Engineer: How does a small protein hold on to a site where a loop rich in glycine and arginine lies beside helices bearing both aromatic and charged side chains? The target is a carboxymuconolactone decarboxylase family protein from the Rhizobium/Agrobacterium group.

The target sequence is MRLNPPRPDEYSEEQQTVHDEILQGPRGRVRGPLALWLHRPQLARHAQALGEYCRYGSSLPPMLSEIAVLALASIWRAELPWYSHQKDAIDHGVDVSVIEALRRHEEPDFKDEAALAVYRVVTELVKDRVLSEQTYHSAVGLIGKDGMVDLIGIIGYYTMIAMTVTAFELPLPEGVAKQFA

The starting binder, 73 residues long and our first template, is MTKAEKVAEVVAEMEDLVRRIAEGTAEGEEARVLLYKARQTFKAAGVSQKDPEYRGLFEAIRAFIQASPPDDA

Predicted structure:
Amino acid sequence: MRLNPPRPDEYSEEQQTVHDEILQGPRGRVRGPLALWLHRPQLARHAQALGEYCRYGSSLPPMLSEIAVLALASIWRAELPWYSHQKDAIDHGVDVSVIEALRRHEEPDFKDEAALAVYRVVTELVKDRVLSEQTYHSAVGLIGKDGMVDLIGIIGYYTMIAMTVTAFELPLPEGVAKQFA
Amino acid sequence: MTKAEKVAEVVAEMEDLVRRIAEGTAEGEEARVLLYKARQTFKAAGVSQKDPEYRGLFEAIRAFIQASPPDDA
């Protein structure tokens, strides 16, 4: 790990305040990227608030949100979000076959049209940095304008997570095998 | 719905969740979602979570969440 999170016994007053705010919220703890962001307490406050919205207040059904996160994590080869979102995805109805296809960087055989549309938005934006007319209109037709805006929020937030994990080399938990070469 | 009615609705949901926590039938994810909703609803209505009428509900739900945290990242 290139940069360790601030040590709790060495927190500044502002770090302690933001840590406690996160602890009192729906996450219930401060670990991983959130703990690292505490080097800049105001950044941590704003970034984690976006993450809470994306996780707990989004207009997207959780299954679609988790497909978006896993697709993004696979493209980025971001091991930590890939690992930590596996159970959430399965619990919200994402087929194991879809997860395996995402791991192999292959388009899954989606049964749900909205899931396919979400996957294609993520793939085009993250890989190609453009979005085709067909993919845009298909997604809006299936998840609505509100869903599309929230999907962009999820992609943006989890790209920041992926960049944090990659830039600072945040490790997987002990005993967890890497899934990307 | 008015802001007051939204607060009353979410308080009823919180009371139900706290009862289910005591019965051992609550799940961590539902508690995290409800805490988010409750905090947003109270903020929008200008109602304090620390008000004696509500403080106990928030404390019970937060304690449950902290015992059942989500996975990292």

Analyst: It has to satisfy exposed backbone, cover greasy patches and accommodate the charges. All structures and binding changes here are computed, not measured. Each trial is compared with the template, the best design so far.

Engineer: What is the verdict on Leu35 to Ile in the binder's second helix, with Arg62 to His in its third?

Analyst: Highly detrimental, by prediction. In the template, Leu35 rests against target Gly25, and Arg62 hydrogen-bonds to target Gln24. The variant has no reliable placement on the target. Histidine's shorter reach or isoleucine's different shape could be responsible.

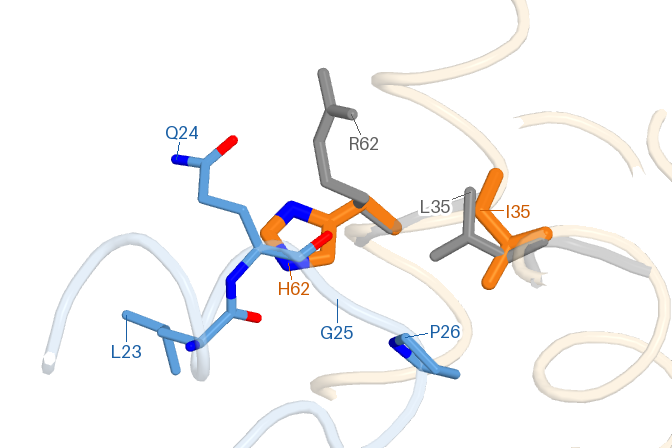
Leu35 to Ile and Arg62 to His, overlaid on the template's pose near target Gln24 and Gly25, with old side chains gray, new ones orange and target residues blue. Here and below, any dashes link polar atoms that lie close in one sampled model; a bond that most other predictions lack is treated as absent in the text.

Engineer: How is binding affected by Pro69 to Leu, in the binder's tail?

Analyst: Negatively, the prediction says. Leucine keeps proline's contact with target Arg29 and adds a backbone hydrogen bond to target Arg31. But the binder shifts, pulling its Leu35 off target Gly25 and its Tyr36 off target Glu52 and Tyr53. Proline's rigidity may help set the pose.

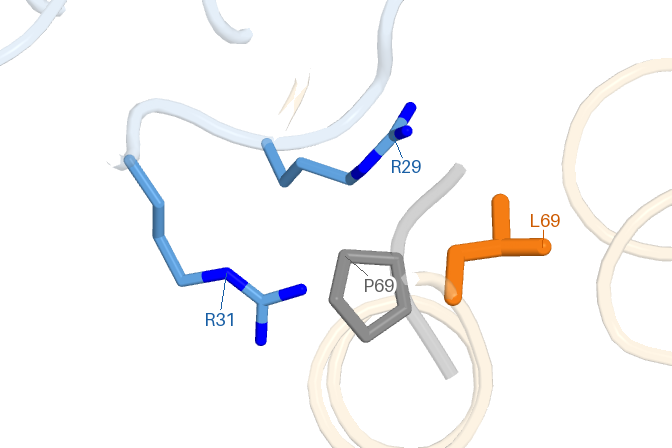
Pro69 to Leu beside target Arg29 and Arg31, with the old binder overlaid on the new pose.

Engineer: Would the neighboring Pro70 to Met variant bind better or worse than the template?

Analyst: Much worse, as modelled. Methionine retains the backbone hydrogen bond to target Arg29 and also leans against that residue. Again the binder moves, and its Leu35 and Tyr36 lose the same partners. A new salt bridge from binder Glu27 to target Lys87 apparently cannot compensate.

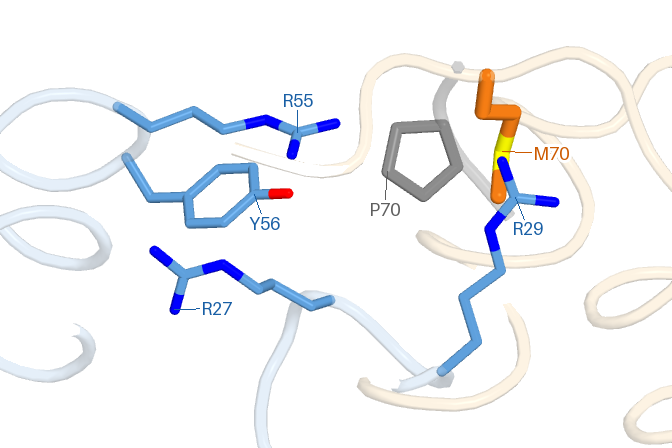
Pro70 to Met with target Arg27, Arg29, Arg55 and Tyr56.

Engineer: Is Leu35 to Val, alone, harmful or helpful?

Analyst: Harmful, the prediction suggests. Valine touches target Pro26 instead of Gly25. Glycine leaves backbone exposed, and leucine may cover it better than a side chain that branches close to the helix, as valine and isoleucine both do.

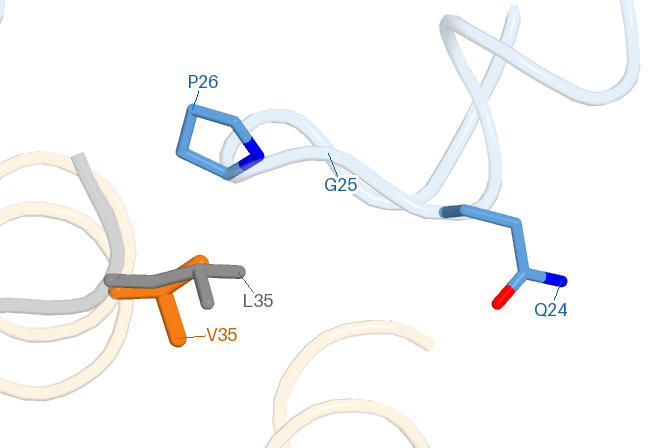
Leu35 to Val with target Gln24, Gly25 and Pro26.

Engineer: Might Tyr36 to Gly be expected to bind more poorly?

Analyst: Yes, far poorer binding is expected. From the second helix, the tyrosine spans target Pro26, Glu52, Tyr53, Tyr56 and Gly57, linking the loop to a helix. Glycine only grazes part of that patch. Binder Arg39 gains a salt bridge to target Glu52, but that seems a poor substitute for the ring.

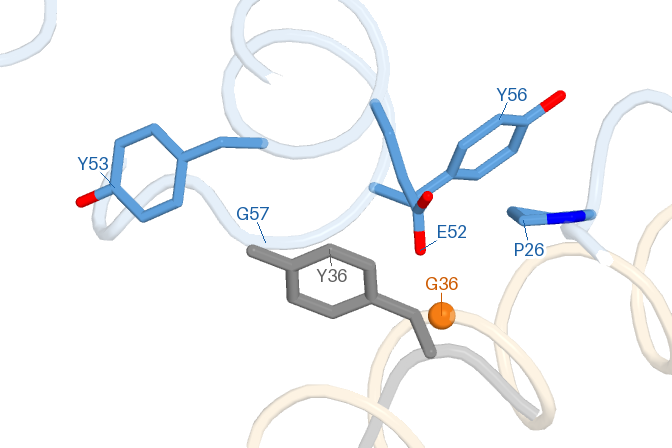
Tyr36 to Gly with target Pro26, Glu52, Tyr53, Tyr56 and Gly57.

Engineer: Does Arg32 to Met, with Ile65 to Gln, improve binding?

Analyst: No, predicted binding is much worse. Arg32, in the second helix, lies against target Pro26 and Tyr56, while Ile65 meets that proline from the third. One edit removes a charge and the other makes a greasy contact polar. No dependable pose emerges, and the blame cannot be divided.

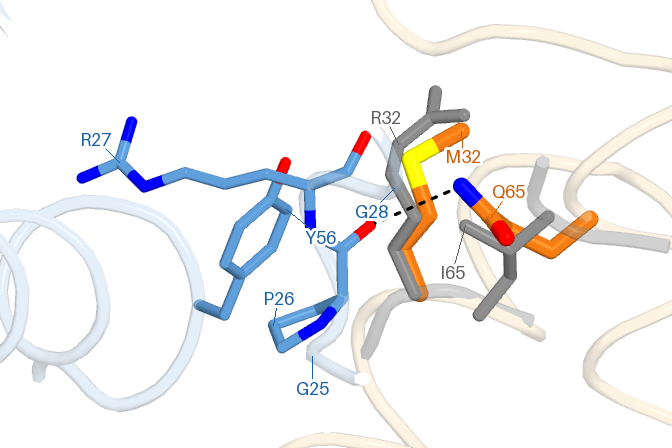
Arg32 to Met and Ile65 to Gln near target Pro26 and Tyr56.

Engineer: What is the verdict on Val18 to Ile, Arg39 to Lys and Ala67 to Ser?

Analyst: Detrimental, as computed. Binder positions 18 and 67 have no lasting target contact before or after. Arg39, in the second helix, hydrogen-bonds to the backbone of target Gln24, whereas lysine merely brushes target Gly25 and Pro26. Binder Arg62 also loses its bond to Gln24. Those bonds may matter more than keeping the charge.

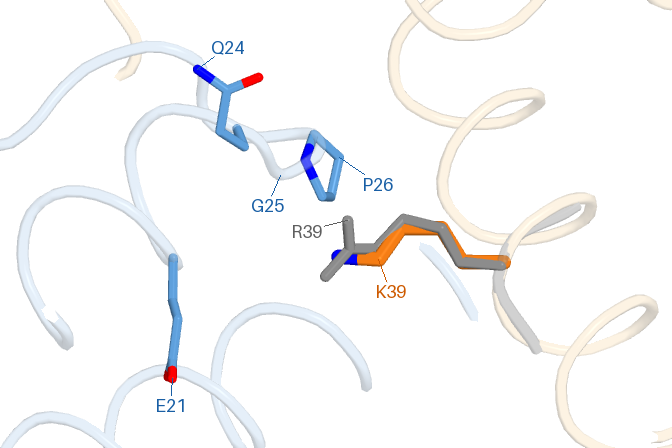
Arg39 to Lys with target Glu21, Gln24, Gly25 and Pro26.

Engineer: How is binding affected by Ala73 to Phe, at the tail's tip?

Analyst: Positively, by prediction. Alanine only skims its surroundings. Phenylalanine nestles among target Arg31, Gly32, Pro33, Leu34 and Leu80, while its backbone hydrogen-bonds to target Arg27, His85 and Tyr157. Binder Asp71 gains a backbone bond to Arg31 too. The ring probably fills a largely hydrophobic pocket and anchors the tail. This becomes the template.

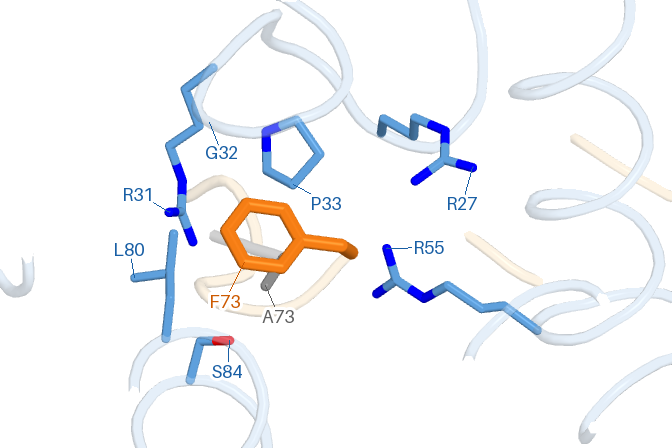
Ala73 to Phe among target Arg27, Arg31, Gly32, Pro33 and Leu80.

Engineer: Would the Tyr36 to Lys variant bind better or worse?

Analyst: Far worse, by prediction, with no trustworthy pose. Lysine might seem a partner for target Glu52, but a flexible, charged chain probably cannot replace a flat ring against target Pro26, Tyr53 and Tyr56.

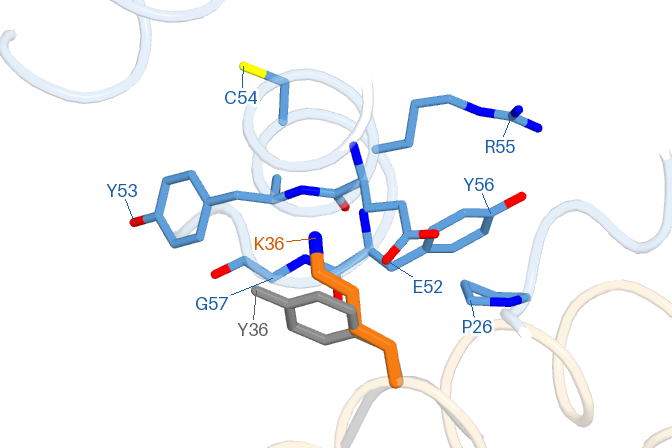
Tyr36 to Lys, overlaid on the template's pose near target Pro26, Glu52, Tyr53 and Tyr56.

Engineer: Is Arg39 to Gln, with Asp72 to Gly, harmful or helpful?

Analyst: Helpful, as modelled. Glutamine keeps the hydrogen bond to target Gln24's backbone, though binder Arg62 loses its own. In the tail, Asp72 has a salt bridge to target Arg55 but sits near target Glu66 and Asp88. Glycine gives up both attraction and repulsion, and bonds through its backbone to target His85. Relieving that repulsion may help, though neither edit is isolated. Both enter the template.

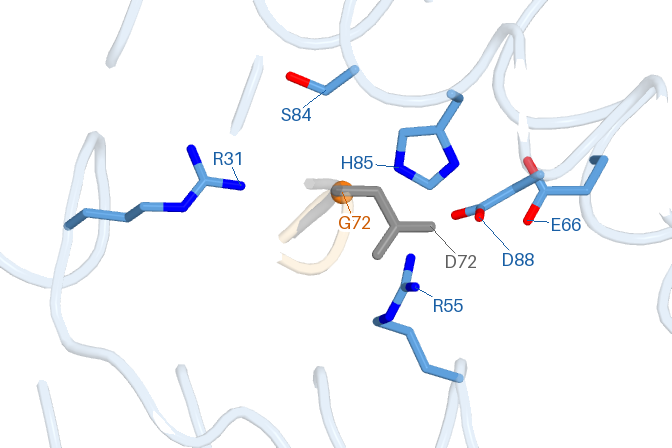
Asp72 to Gly with target Arg55, Glu66, His85 and Asp88.

Engineer: Might Tyr36 to Trp, Gln66 to Phe and Pro69 to Trp together bind more poorly?

Analyst: Yes, much poorer binding is expected. Trp36 keeps the helical patch but loses target Pro26. Phe66, in the third helix, keeps a backbone bond to target Arg29 but leaves Gly28, and Trp69 just grazes Arg29, as proline does. Binder Asp71 also loses its salt bridge to target Arg27. The added bulk seems to loosen the hold on the loop.

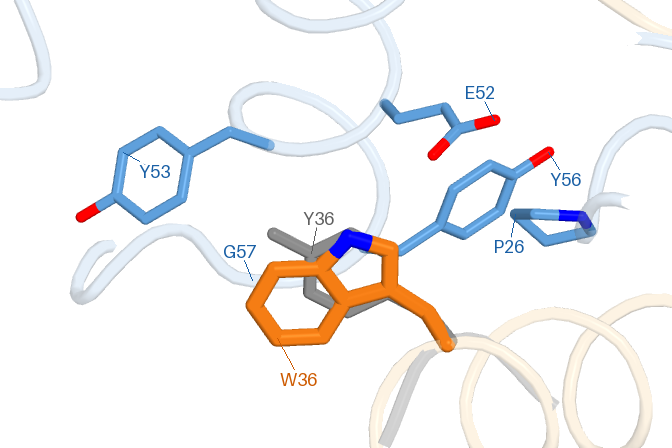
Tyr36 to Trp with target Pro26, Glu52, Tyr53, Tyr56 and Gly57.

Engineer: Does Arg32 to Phe improve binding?

Analyst: No, it makes predicted binding far worse and leaves the pose uncertain. Although near target Arg29's like charge, Arg32 now hydrogen-bonds to target Pro26's backbone while lying against Pro26 and Tyr56. A phenyl ring offers surface but no hydrogen-bond donor, and this spot seems to need both.

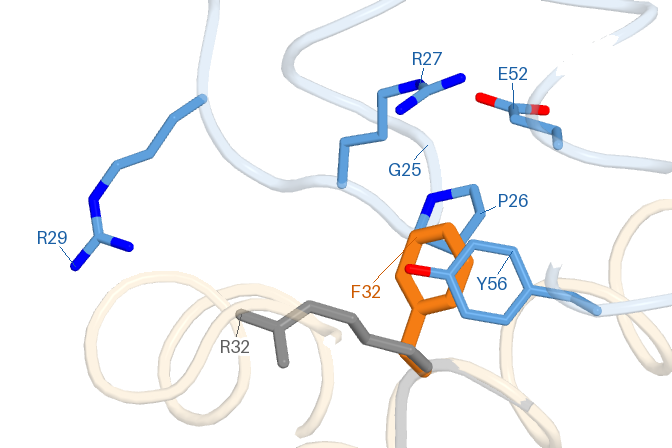
Arg32 to Phe, overlaid on the template's pose near target Pro26, Arg29 and Tyr56.

Engineer: What is the verdict on Gly72 to Asp with Phe73 to Gly?

Analyst: Detrimental, by prediction. Gly73 keeps the backbone bonds to target Arg27 and Tyr157 but vacates the pocket. Asp72 trades the bond to target His85 for a salt bridge to target Arg31, and binder Asp71 loses its bridge to Arg27. Given the earlier gain from phenylalanine alone, the missing ring is a likely cause.

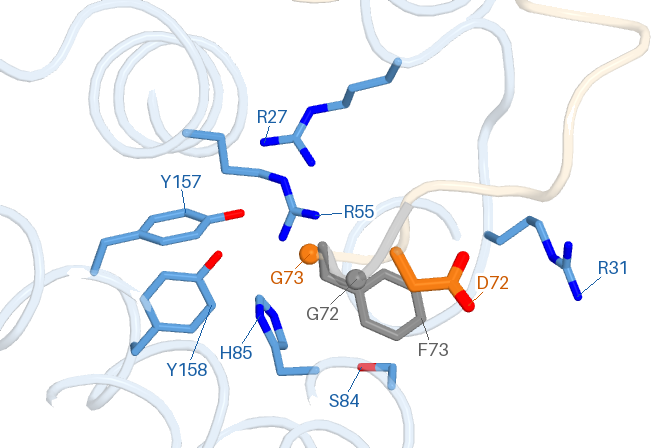
Gly72 to Asp and Phe73 to Gly with target Arg27, Arg31, His85 and Tyr157.

Engineer: How is binding affected by Ala8 to Glu, Glu29 to Tyr and Asp71 to Glu?

Analyst: Positively, the prediction says. Binder position 8 has no stable target contact either way. In the second helix, Glu29 sits near the like-charged target Asp88, whereas tyrosine settles against target Tyr56, Pro62 and His92. Glu71 keeps aspartate's links to target Arg31, Arg55 and Tyr56, but loses Arg27 and nears Asp88. Replacing repulsion with ring contact at 29 is a plausible, unisolated explanation. All three join the template.

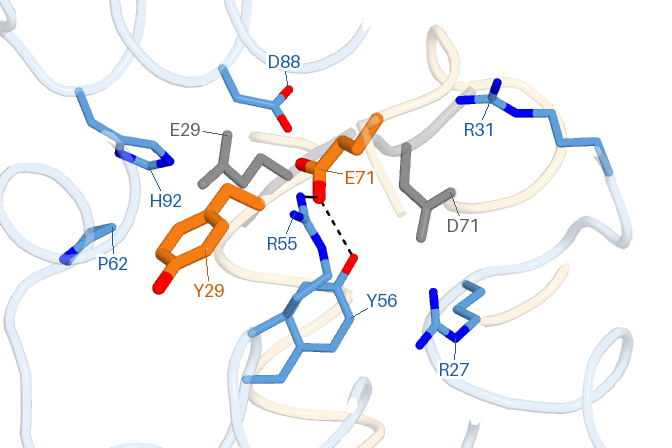
Glu29 to Tyr and Asp71 to Glu with target Arg55, Tyr56, Pro62, Asp88 and His92.

Engineer: Would Tyr36 to Glu, with Ser68 to Asp, bind better or worse?

Analyst: Worse, as computed. Glutamate retains only target Pro26 and Tyr56 from the ring's patch. At the tail's start, Asp68 loses serine's backbone bond to target Arg29, and binder Arg32 loses its bonds to the loop. Either edit could contribute.

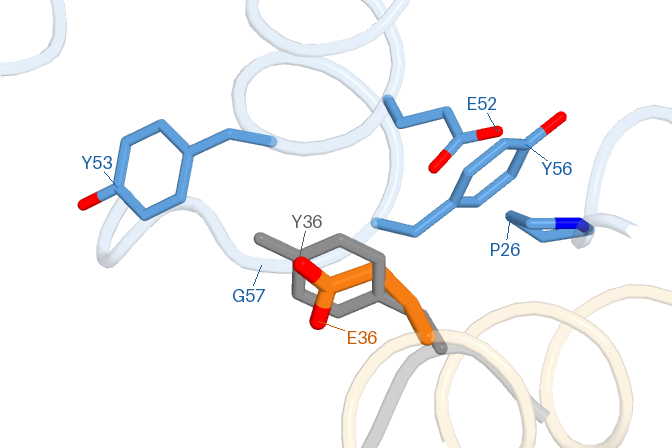
Tyr36 to Glu with target Pro26, Glu52, Tyr53, Tyr56 and Gly57.

Engineer: Are Tyr29 to Lys, Val33 to Ser and Gln66 to Phe together harmful or helpful?

Analyst: Harmful, by prediction. Lys29 keeps target His92 and bonds to target Asp91's backbone, but abandons Tyr56 and Pro62. Ser33, a helical turn along, scarcely reaches target Tyr56, which valine covers. Phe66 loses glutamine's bond to target Leu23's backbone. Uncovering Tyr56 probably contributes.

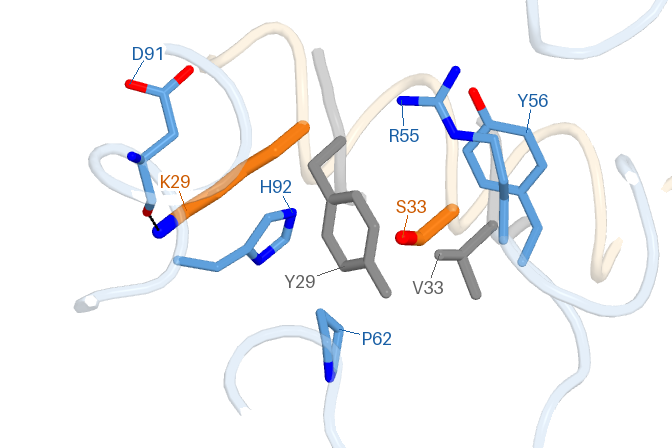
Tyr29 to Lys and Val33 to Ser with target Tyr56, Pro62, Asp91 and His92.

Engineer: Might Arg32 to Trp, with Gln66 to Trp, bind more poorly?

Analyst: Yes, far poorer binding is expected. Trp66 still bonds to target Leu23's backbone and touches Gly28. Trp32 keeps target Tyr56 but loses arginine's bonds to the backbone of target Pro26 and Arg27, and binder Tyr29 comes off Tyr56. Position 32 is the likelier culprit, given the result with phenylalanine alone.

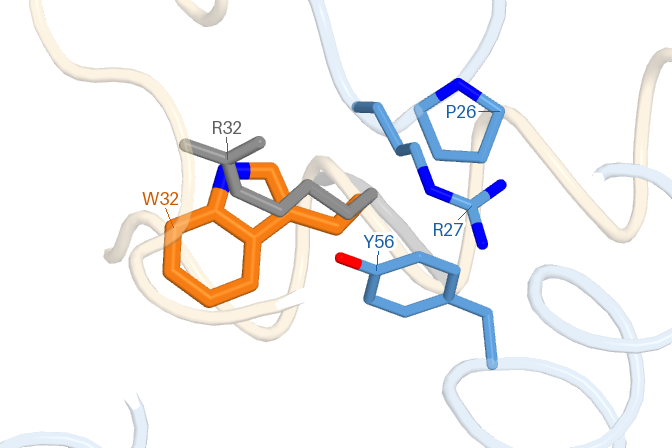
Arg32 to Trp with target Pro26, Arg27 and Tyr56.

Engineer: Which design comes out best overall?

Analyst: The template carrying Ala8 to Glu, Glu29 to Tyr, Arg39 to Gln, Asp71 to Glu, Asp72 to Gly and Ala73 to Phe. It is predicted to bind far better than the start, with a confidently modelled interface.

Its sequence is MTKAEKVEEVVAEMEDLVRRIAEGTAEGYEARVLLYKAQQTFKAAGVSQKDPEYRGLFEAIRAFIQASPPEGF

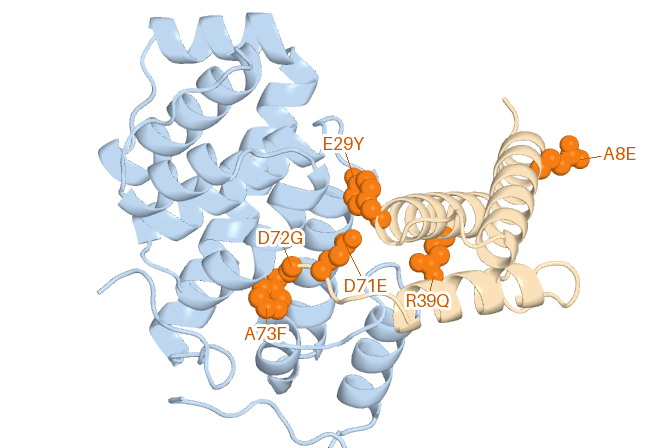
The whole final complex, with the target pale blue, the binder pale orange and side chains that differ from the start as orange spheres.

Engineer: What does this target want from a binder?

Analyst: The predictions favor a hold on both the loop and the neighboring helices. Single edits support binder Tyr36 spanning them, Arg32 bonding to the loop's backbone, Leu35 covering target Gly25, Phe73 filling the pocket by target Pro33, Leu34 and Leu80, and prolines at 69 and 70, which seem to preserve the pose.

With less certainty, they favor binder Tyr29 and Val33 against target Tyr56, hydrophobic Ile65 against target Pro26, and glutamines at 39 and 66 bonding to exposed backbone. In the tail, they favor an acid at 71 facing target Arg55, followed by glycine.

They disfavor shrinking or charging binder position 36, putting hydrophobic residues at 32, branching 35 near its backbone, emptying the pocket at 73 and, more tentatively, crowding acids around target Asp88.